This walk-through follows a nanobody, a single-domain antibody fragment, through a series of mutations at its interface with a bacterial protein. The target is the hypervirulence associated protein TUDOR domain-containing protein from Gammaproteobacteria; the sequence shown may be one domain of it.

Target: MRDRVRLNPGEELKLEGSRTKGPLGETEIDTYSVINKAGEVVGSVVHSDHTAIKGFKRTQTLVQKDAEGSVLVDKRW

Starting nanobody: QVQLVETGGGLVQPGGSLRLSCTASGFIDDADLTTWYRQAPGKQRELVAVINSDGDFTNYTDSVRGRFTISRDNTKNMVYLQMNSLKPEDTAVYYCNVTSNYSWGQGTQVTVSS

Predicted complex (target, then binder):
Amino acid sequence: MRDRVRLNPGEELKLEGSRTKGPLGETEIDTYSVINKAGEVVGSVVHSDHTAIKGFKRTQTLVQKDAEGSVLVDKRW
Amino acid sequence: QVQLVETGGGLVQPGGSLRLSCTASGFIDDADLTTWYRQAPGKQRELVAVINSDGDFTNYTDSVRGRFTISRDNTKNMVYLQMNSLKPEDTAVYYCNVTSNYSWGQGTQVTVSS
Repeated sequence: MRDRVRLNPGEELKLEGSRTKGPLGETEIDTYSVINKAGEVVGSVVHSDHTAIKGFKRTQTLVQKDAEGSVLVDKRW
Repeated sequence: QVQLVETGGGLVQPGGSLRLSCTASGFIDDADLTTWYRQAPGKQRELVAVINSDGDFTNYTDSVRGRFTISRDNTKNMVYLQMNSLKPEDTAVYYCNVTSNYSWGQGTQVTVSS
């Protein structure tokens, strides 16, 4: 998923939380802050990864917002 | 799309406290983050605080860390921003939004003035 995130030079993703949803843990949700070189939070990323129980179809989503709340990335695959 | 309404703003003196509420009209997706932003006159909107759907992840911009607390009550479909030790620099219209929304509510005005 990192290849779909838009980072300016010096920005890094910091994993802030990881959780699972569904009775079988079939959805994993990872939440990140975008941190600049000065250590300030300048955005967010939410990545979800769902595996269907029947057929095992995998669906991922990624939403990234900047510090002003504008959506930079909104992808599903 | 979820509709969000901001309430709880007002006029307070420096050092005072306010609690803002963000009320959702529908279900917030498990993958959504809810974020409080603020916009002071003549400035760009800025991120203030972030919370995930379970409430076990929070983060803050440095200027409010230690003074503001974001929280949520999923039984009421609400997200809160507790603002303590308010400063004149906190004067702004405060907005909440979720990761999947592109539109903005009316916001709630917070004014910190002696």

Numbering runs sequentially along each chain, not by an antibody scheme. Structures and outcomes alike are computed, not measured, so experiments could disagree with any binding effect described here.

The starting design lays all three of its variable loops (CDRs), plus part of its framework, against strands and loops of the target. In CDR1, the backbone of Asp30 hydrogen-bonds to the target's Arg19, and Leu33 rests on the target's Thr31. In CDR2, Ser53 hydrogen-bonds to Arg19, Phe57 lies against the target's Glu16, and Asn59 touches its Val41. In CDR3, the backbones of Val98, Thr99 and Asn101 hydrogen-bond to the target's Lys65, while Tyr102 contacts Val71 and hydrogen-bonds to Asp74. The binder's framework residues Tyr37, Gln44, Arg45, Leu47 and Trp104 cover a target loop around Glu68 and Gly69, with Leu47 also reaching Val41 and Ala67.

Each step below changes the reference, meaning the best design so far. A mutation is carried forward only when its step produces a new reference.

### Step 1: N59V

N59V replaces a polar CDR2 side chain with a nonpolar one of similar size. Computed binding is essentially unchanged, and the starting design remains the reference. Asn59 rests against the target's Val41, and Val59 does the same. The likely reason for the tie is that this contact depends little on the polar group of asparagine.

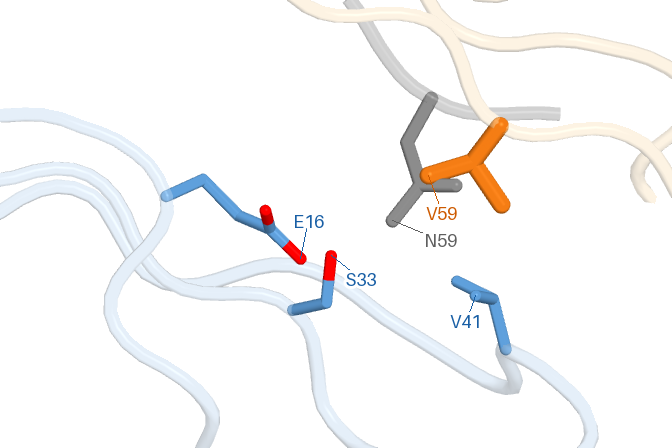
N59V in close-up, with the old side chain in gray, the new one in orange and the target's Glu16, Ser33 and Val41 in blue. In every panel, a dashed line is a polar contact in that particular model; the text counts only contacts that most of the models share.

### Step 2: N97K

N97K puts a long, positively charged side chain near the start of CDR3. The variant is a poorer predicted binder, so the reference stays as it was. Asn97 only grazes the target's Lys65, and for Lys97 the model offers no placement reliable enough to describe. Two positive charges so close together would tend to repel, which may be part of the reason.

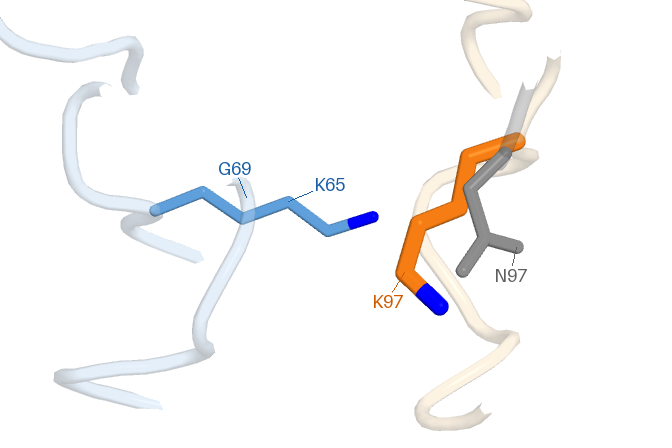
N97K in close-up, with the target's Lys65 and Gly69.

### Step 3: L33P/N101Q

L33P changes the CDR1 residue that sits on the target's Thr31, and N101Q lengthens a CDR3 side chain by one carbon. Together they leave predicted binding about level, and neither is carried forward. Pro33 still covers Thr31, and residue 101 still hydrogen-bonds to the target's Lys65 through its backbone, which a new side chain need not disturb. Elsewhere, Asn97 gains a hydrogen bond to Lys65 while the backbone of Asp30 loses its own to Arg19. That exchange is consistent with a tie.

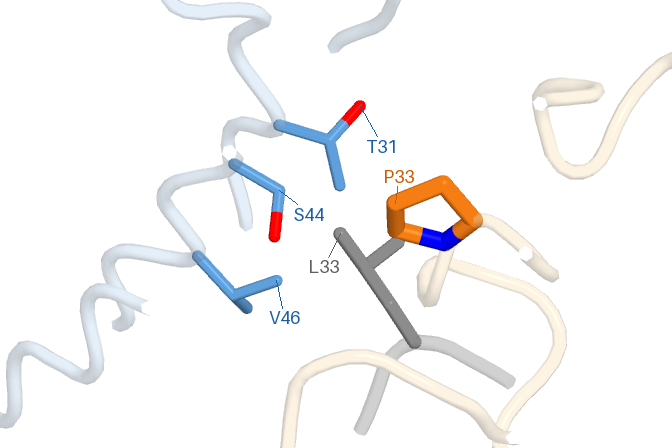
L33P in close-up, with the target's Thr31, Ser44 and Val46.

### Step 4: L33F/F57D/N59V

Here L33F enlarges a CDR1 side chain, F57D swaps an aromatic ring for a negative charge in CDR2, and N59V returns. The trio underperforms the reference in silico and is dropped. In the reference, these three residues touch the target's Thr31, Glu16 and Val41 respectively; in the variant, none of them is placed dependably. N59V alone made no difference to this same reference, so suspicion falls on the other two mutations or on the combination. One plausible factor is Asp57, whose negative charge would face the target's negative Glu16.

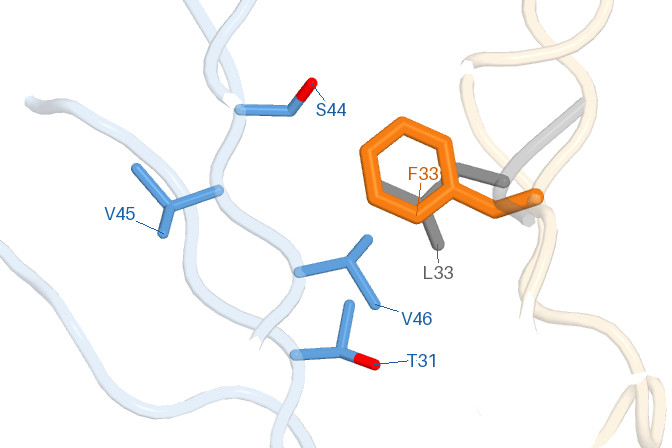
L33F laid onto the earlier design's pose, with the target's Thr31, Ser44, Val45 and Val46.

### Step 5: T99V/Y102L

Both mutations are in CDR3: T99V trades a hydroxyl for a methyl group, and Y102L replaces an aromatic ring with a smaller nonpolar side chain. The pair is a better predicted binder and becomes the new reference, so Val99 and Leu102 are carried forward. Val99 now lies against the target's Ser44, Val45 and Val46, and its backbone keeps the hydrogen bond to Lys65. Leu102 gives up Tyr102's contacts with Val71 and Asp74 and rests on Val63 instead. The added nonpolar contact with the target's valines probably helps, though the two mutations' shares cannot be separated.

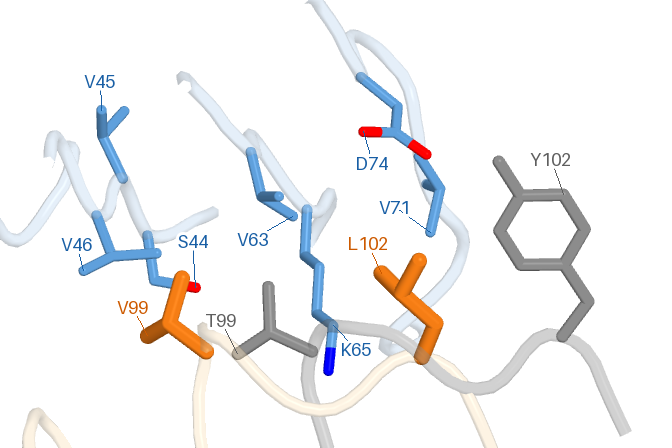
T99V and Y102L in close-up, with the target's Ser44, Val45, Val46, Val63, Lys65, Val71 and Asp74.

### Step 6: D30N/L33F/V98L

D30N removes a negative charge from CDR1, L33F brings back the larger ring there, and V98L extends a nonpolar CDR3 side chain. Computed binding drops sharply, and the reference stands. In that reference, Asp30 forms a salt bridge with the target's Arg19, Leu33 touches Glu16 and Ser33, and the backbone of Val98 hydrogen-bonds to Lys65. No trustworthy position emerges for any of the three replacements. Asparagine is neutral and cannot form the salt bridge, a likely contributor, but the step does not isolate it.

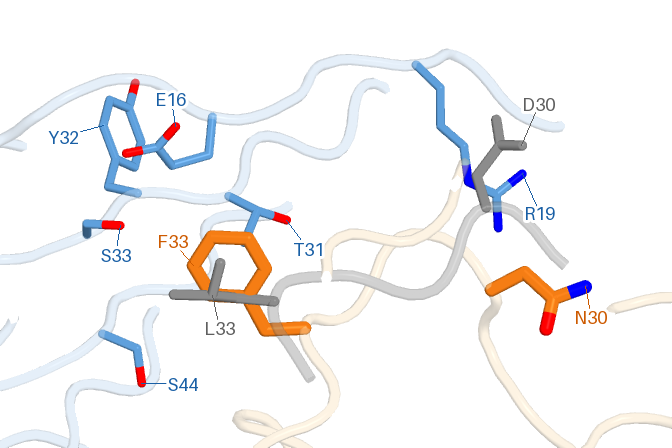
L33F and D30N in close-up, with the target's Glu16, Arg19, Thr31, Tyr32, Ser33 and Ser44.

### Step 7: D32F/V98T/L102Y

D32F places an aromatic ring in CDR1, V98T adds a hydroxyl in CDR3, and L102Y restores the original tyrosine. The result is a predicted loss, and all three mutations are left behind. Yet the contacts look richer. Asp32 touches only the target's Thr31, whereas Phe32 spreads over Ser18, Arg19, Ile29 and Thr31. Thr98 keeps the backbone hydrogen bond to Lys65, and Tyr102 regains Val71 and Asp74 while holding Val63. The only listed loss is Leu33's contact with Ser33, which seems too little to explain the result.

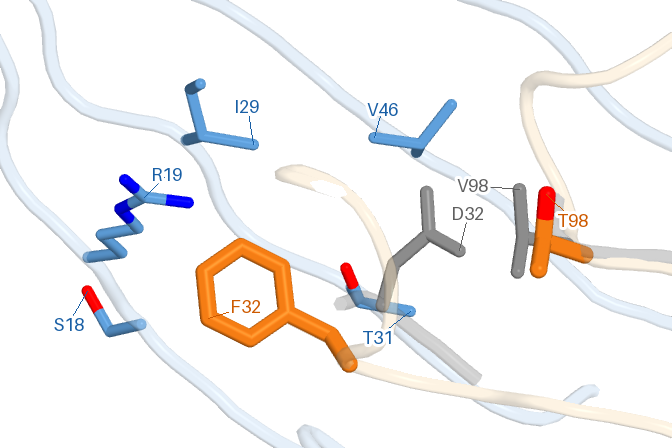
D32F and V98T in close-up, with the target's Ser18, Arg19, Ile29, Thr31 and Val46.

### Step 8: A31S/F57K/V99T

A31S adds a small hydroxyl in CDR1, F57K replaces a ring with a positively charged chain in CDR2, and V99T restores the original threonine in CDR3. This combination outperforms the reference in silico by a wide margin, and all three mutations are carried forward.

Ser31 touches the target's Ile29, where Ala31 had no steady contact. The side chain of Lys57 hydrogen-bonds to the backbone of Leu15 and stays against Glu16. Thr99 keeps everything Val99 touched and adds a hydrogen bond to Ser44. The binder's Leu47 and Asn52 also gain contacts, while Leu33 and Asn59 each lose one. Lysine's positive charge suits the negative Glu16, a reasonable partial explanation, but the gain belongs to the set.

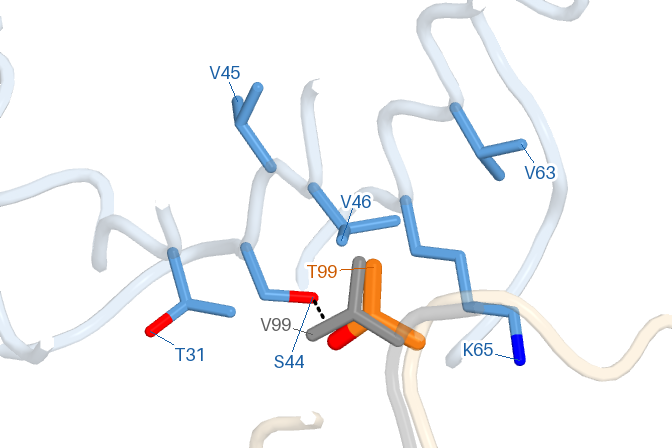
V99T in close-up, with the target's Thr31, Ser44, Val45, Val46, Val63 and Lys65.

### Step 9: D54N/N59Y/N97Y

D54N neutralizes a CDR2 aspartate, while N59Y and N97Y put aromatic rings in CDR2 and CDR3. The variant is a far poorer predicted binder, and the reference is kept. There, Asp54 forms a salt bridge with the target's Arg19, Asn59 rests on Val41, and Asn97 brushes Lys65. The model settles on no clear arrangement for the new residues. Losing the charge that pairs with Arg19 probably hurts, though either ring could also be responsible.

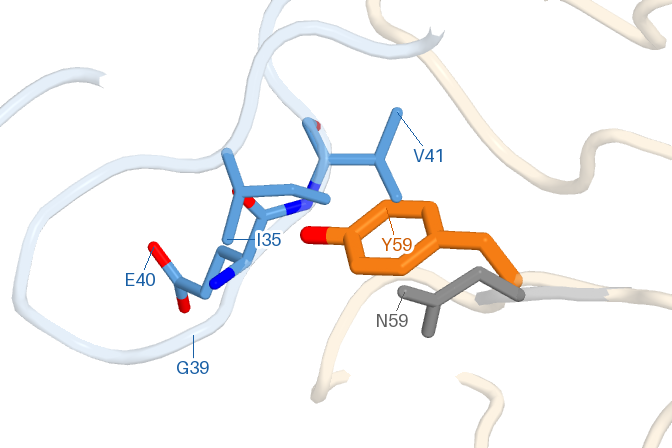
N59Y laid onto the earlier design's pose, with the target's Ile35, Gly39, Glu40 and Val41.

### Step 10: N52Q/S53H/N101M

N52Q lengthens a CDR2 side chain, S53H puts a ring beside it, and N101M makes a CDR3 side chain nonpolar. Together they bring a large predicted loss, so none is kept. Gln52 preserves Asn52's side-chain hydrogen bond to the backbone of the target's Glu16 and also reaches Gly17. Met101 keeps its backbone hydrogen bond to Lys65, and Asn97 gains one to the same residue. Against this, His53 loses Ser53's hydrogen bond to Arg19, and Lys57 loses its bond to the backbone of Leu15. Those lost polar contacts may matter, but the size of the drop is not fully explained.

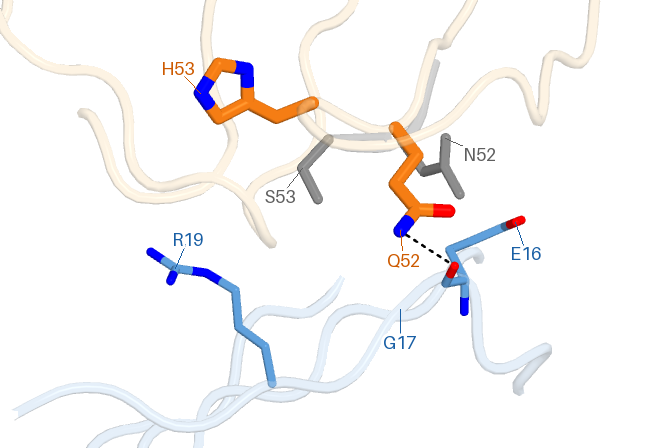
N52Q and S53H in close-up, with the target's Glu16, Gly17 and Arg19.

### Step 11: N59I/T99Q

N59I places a branched nonpolar side chain in CDR2, and T99Q a longer polar one in CDR3. Predicted binding falls steeply, leaving the reference in place. Asn59 sits on the target's Val41; Thr99 hydrogen-bonds to Ser44, lies against Val45 and Val46, and bonds to Lys65 through its backbone. Neither new side chain has a pose worth interpreting. Glutamine's extra length and polarity may suit the space beside the valines poorly, but this step alone cannot say which mutation is at fault.

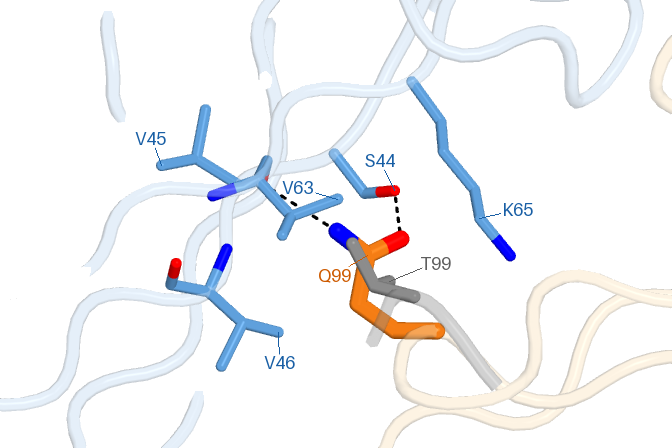
T99Q in close-up, with the target's Ser44, Val45, Val46, Val63 and Lys65.

### Step 12: N59I

This time N59I stands alone, in the same reference as before. It is a better predicted binder, and Ile59 is carried forward into a new reference. Comparison with the previous step now points to T99Q, at least alongside Ile59, as the source of that loss.

Ile59 still rests on the target's Val41. Val50 no longer touches Val41, nor does Asp62 touch Glu40. A nonpolar side chain larger than valine plausibly covers Val41 well, although the listed contacts show no clear gain.

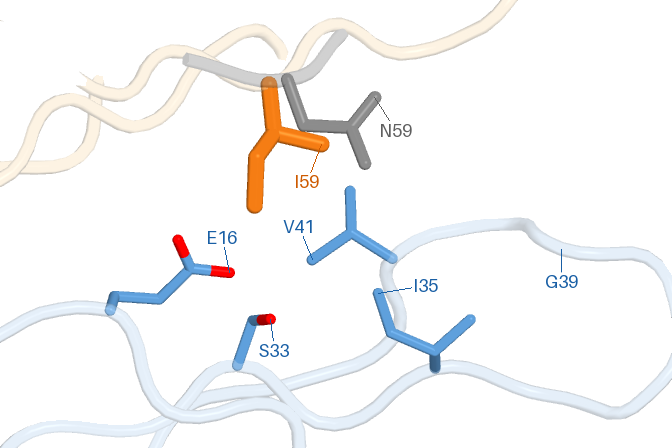
N59I in close-up, with the target's Glu16, Ser33, Ile35, Gly39 and Val41.

### Step 13: N52Y/S53T

N52Y introduces a large ring in CDR2, and S53T adds a methyl group next door. Computed binding goes down by a large amount, and both mutations are discarded. In the reference, Asn52's side chain hydrogen-bonds to the backbone of the target's Glu16, while Ser53 makes only a light contact with Arg19. Neither replacement is positioned clearly. Tyrosine's bulk may be hard to fit where the smaller asparagine sits, though S53T's share is unknown.

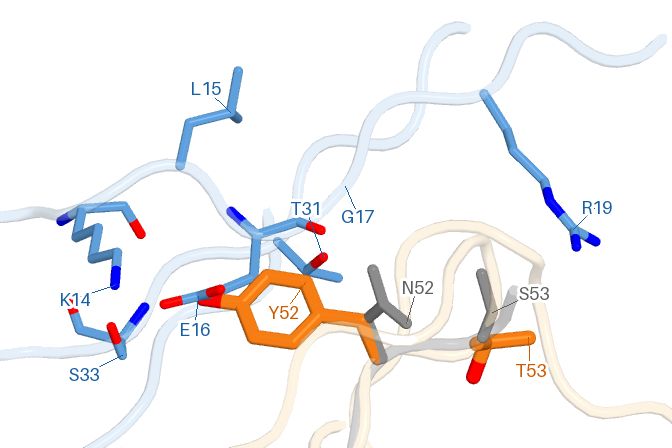
N52Y and S53T laid onto the earlier design's pose, with the target's Lys14, Leu15, Glu16, Gly17, Arg19, Thr31 and Ser33.

### Step 14: T99N

T99N is a single mutation in CDR3, exchanging threonine for a polar side chain without a methyl group. It causes a severe predicted loss, and Thr99 stays. Thr99 combines a hydrogen bond to the target's Ser44 with contacts to Val45 and Val46; Asn99 has no dependable pose. Asparagine can hydrogen-bond, but it lacks the methyl group that threonine and valine can both offer the target's valines, which may be why it fails.

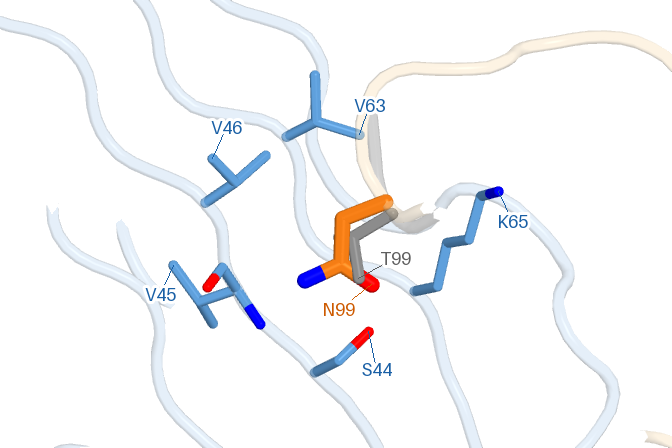
T99N laid onto the earlier design's pose, with the target's Ser44, Val45, Val46, Val63 and Lys65.

### Step 15: S100T

S100T adds one methyl group in CDR3. Predicted binding barely moves, and the reference keeps Ser100. Ser100 lightly touches the target's Val46 and Val63, whereas Thr100 makes a fuller contact with Val46. Thr99 gains Val63 but loses its backbone hydrogen bond to Lys65, and Ser31 loses Arg19. The modest gains and losses plausibly offset one another.

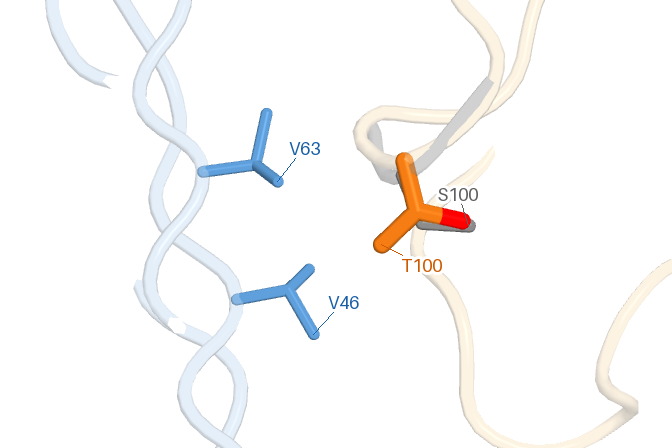
S100T in close-up, with the target's Val46 and Val63.

### Step 16: N97A

N97A trims the CDR3 asparagine to a methyl group. The variant underperforms the reference by a wide margin in silico, and Asn97 is retained. Asn97 has only a faint contact with the target's Lys65, and Ala97 is not placed with any certainty. So slight a contact does not explain so large a drop.

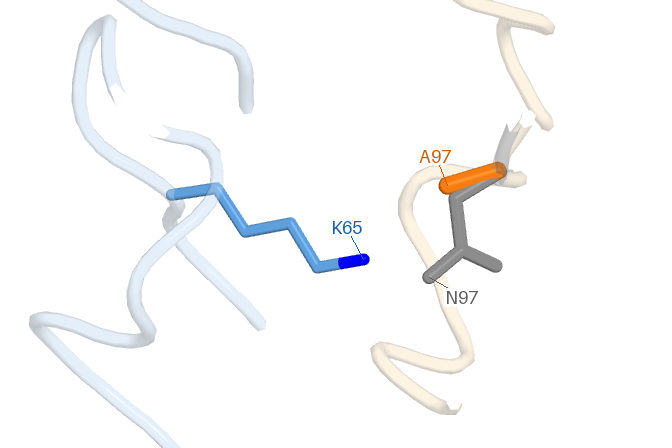
N97A laid onto the earlier design's pose, with the target's Lys65.

### Step 17: D32E/S53Y/L102H

D32E lengthens an acidic CDR1 side chain, S53Y adds a ring in CDR2, and L102H replaces a nonpolar CDR3 side chain with a polar ring. The set is a much poorer predicted binder, and the reference is unchanged. Glu32 keeps a light touch on the target's Thr31 but loses Val46. Tyr53 gives up Ser53's faint contact with Arg19, and His102 settles on Val71, leaving Val63 and Asp74. These shifts are too small to account for the fall or to single out one mutation.

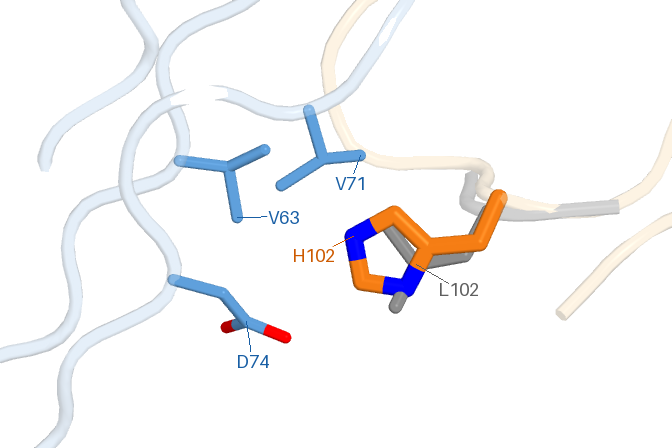
L102H in close-up, with the target's Val63, Val71 and Asp74.

### The final design and what this target wants

The best design is the reference from step 12. It differs from the start by A31S, F57K, N59I and Y102L, and its predicted binding is far better.

Final nanobody: QVQLVETGGGLVQPGGSLRLSCTASGFIDDSDLTTWYRQAPGKQRELVAVINSDGDKTIYTDSVRGRFTISRDNTKNMVYLQMNSLKPEDTAVYYCNVTSNLSWGQGTQVTVSS

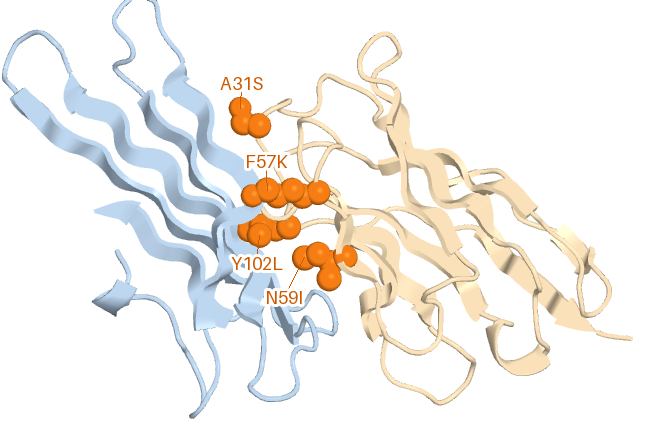
The whole final complex, with the target in pale blue, the binder in pale orange and the side chains that differ from the start as orange spheres.

The predictions favor negative charge on the binder facing the target's Arg19 and Lys21. In the final model Asp29 pairs with Lys21, Asp30 with both, and Asp54 with Arg19. Neutralizing Asp30 or Asp54 occurred only in losing combinations, so keeping them is sensible but not proven in isolation. At position 57, lysine suits the target's Glu16 and belongs to a winning set, while aspartate appeared in a losing one.

Position 99 carries the clearest lesson. It favors a small, branched side chain beside the target's Ser44, Val45 and Val46: threonine and valine both appear in improved designs, whereas asparagine alone, and glutamine alongside Ile59, bring large predicted losses. Position 59 favors isoleucine against Val41; valine merely tied in an earlier background, and tyrosine appeared only in a losing set.

Asn97 is best left alone, since both lysine and alanine fail there as single mutations, for reasons the contacts do not reveal. Asn52 and Ser53 also merit caution, as every combination that altered them lost badly. Leucine at 102 is favored over tyrosine or histidine, but only from combined changes. Position 100 tolerates threonine, and Leu33 is safer than phenylalanine, again judging from combinations.

The framework contacts of Tyr37, Gln44, Arg45, Leu47 and Trp104 persist from start to finish and were never mutated, so the predictions give reason to preserve them but no test of their importance. One blemish remains: the binder's Asp62 sits near the target's Glu40, a pairing of like charges that a future design might relieve.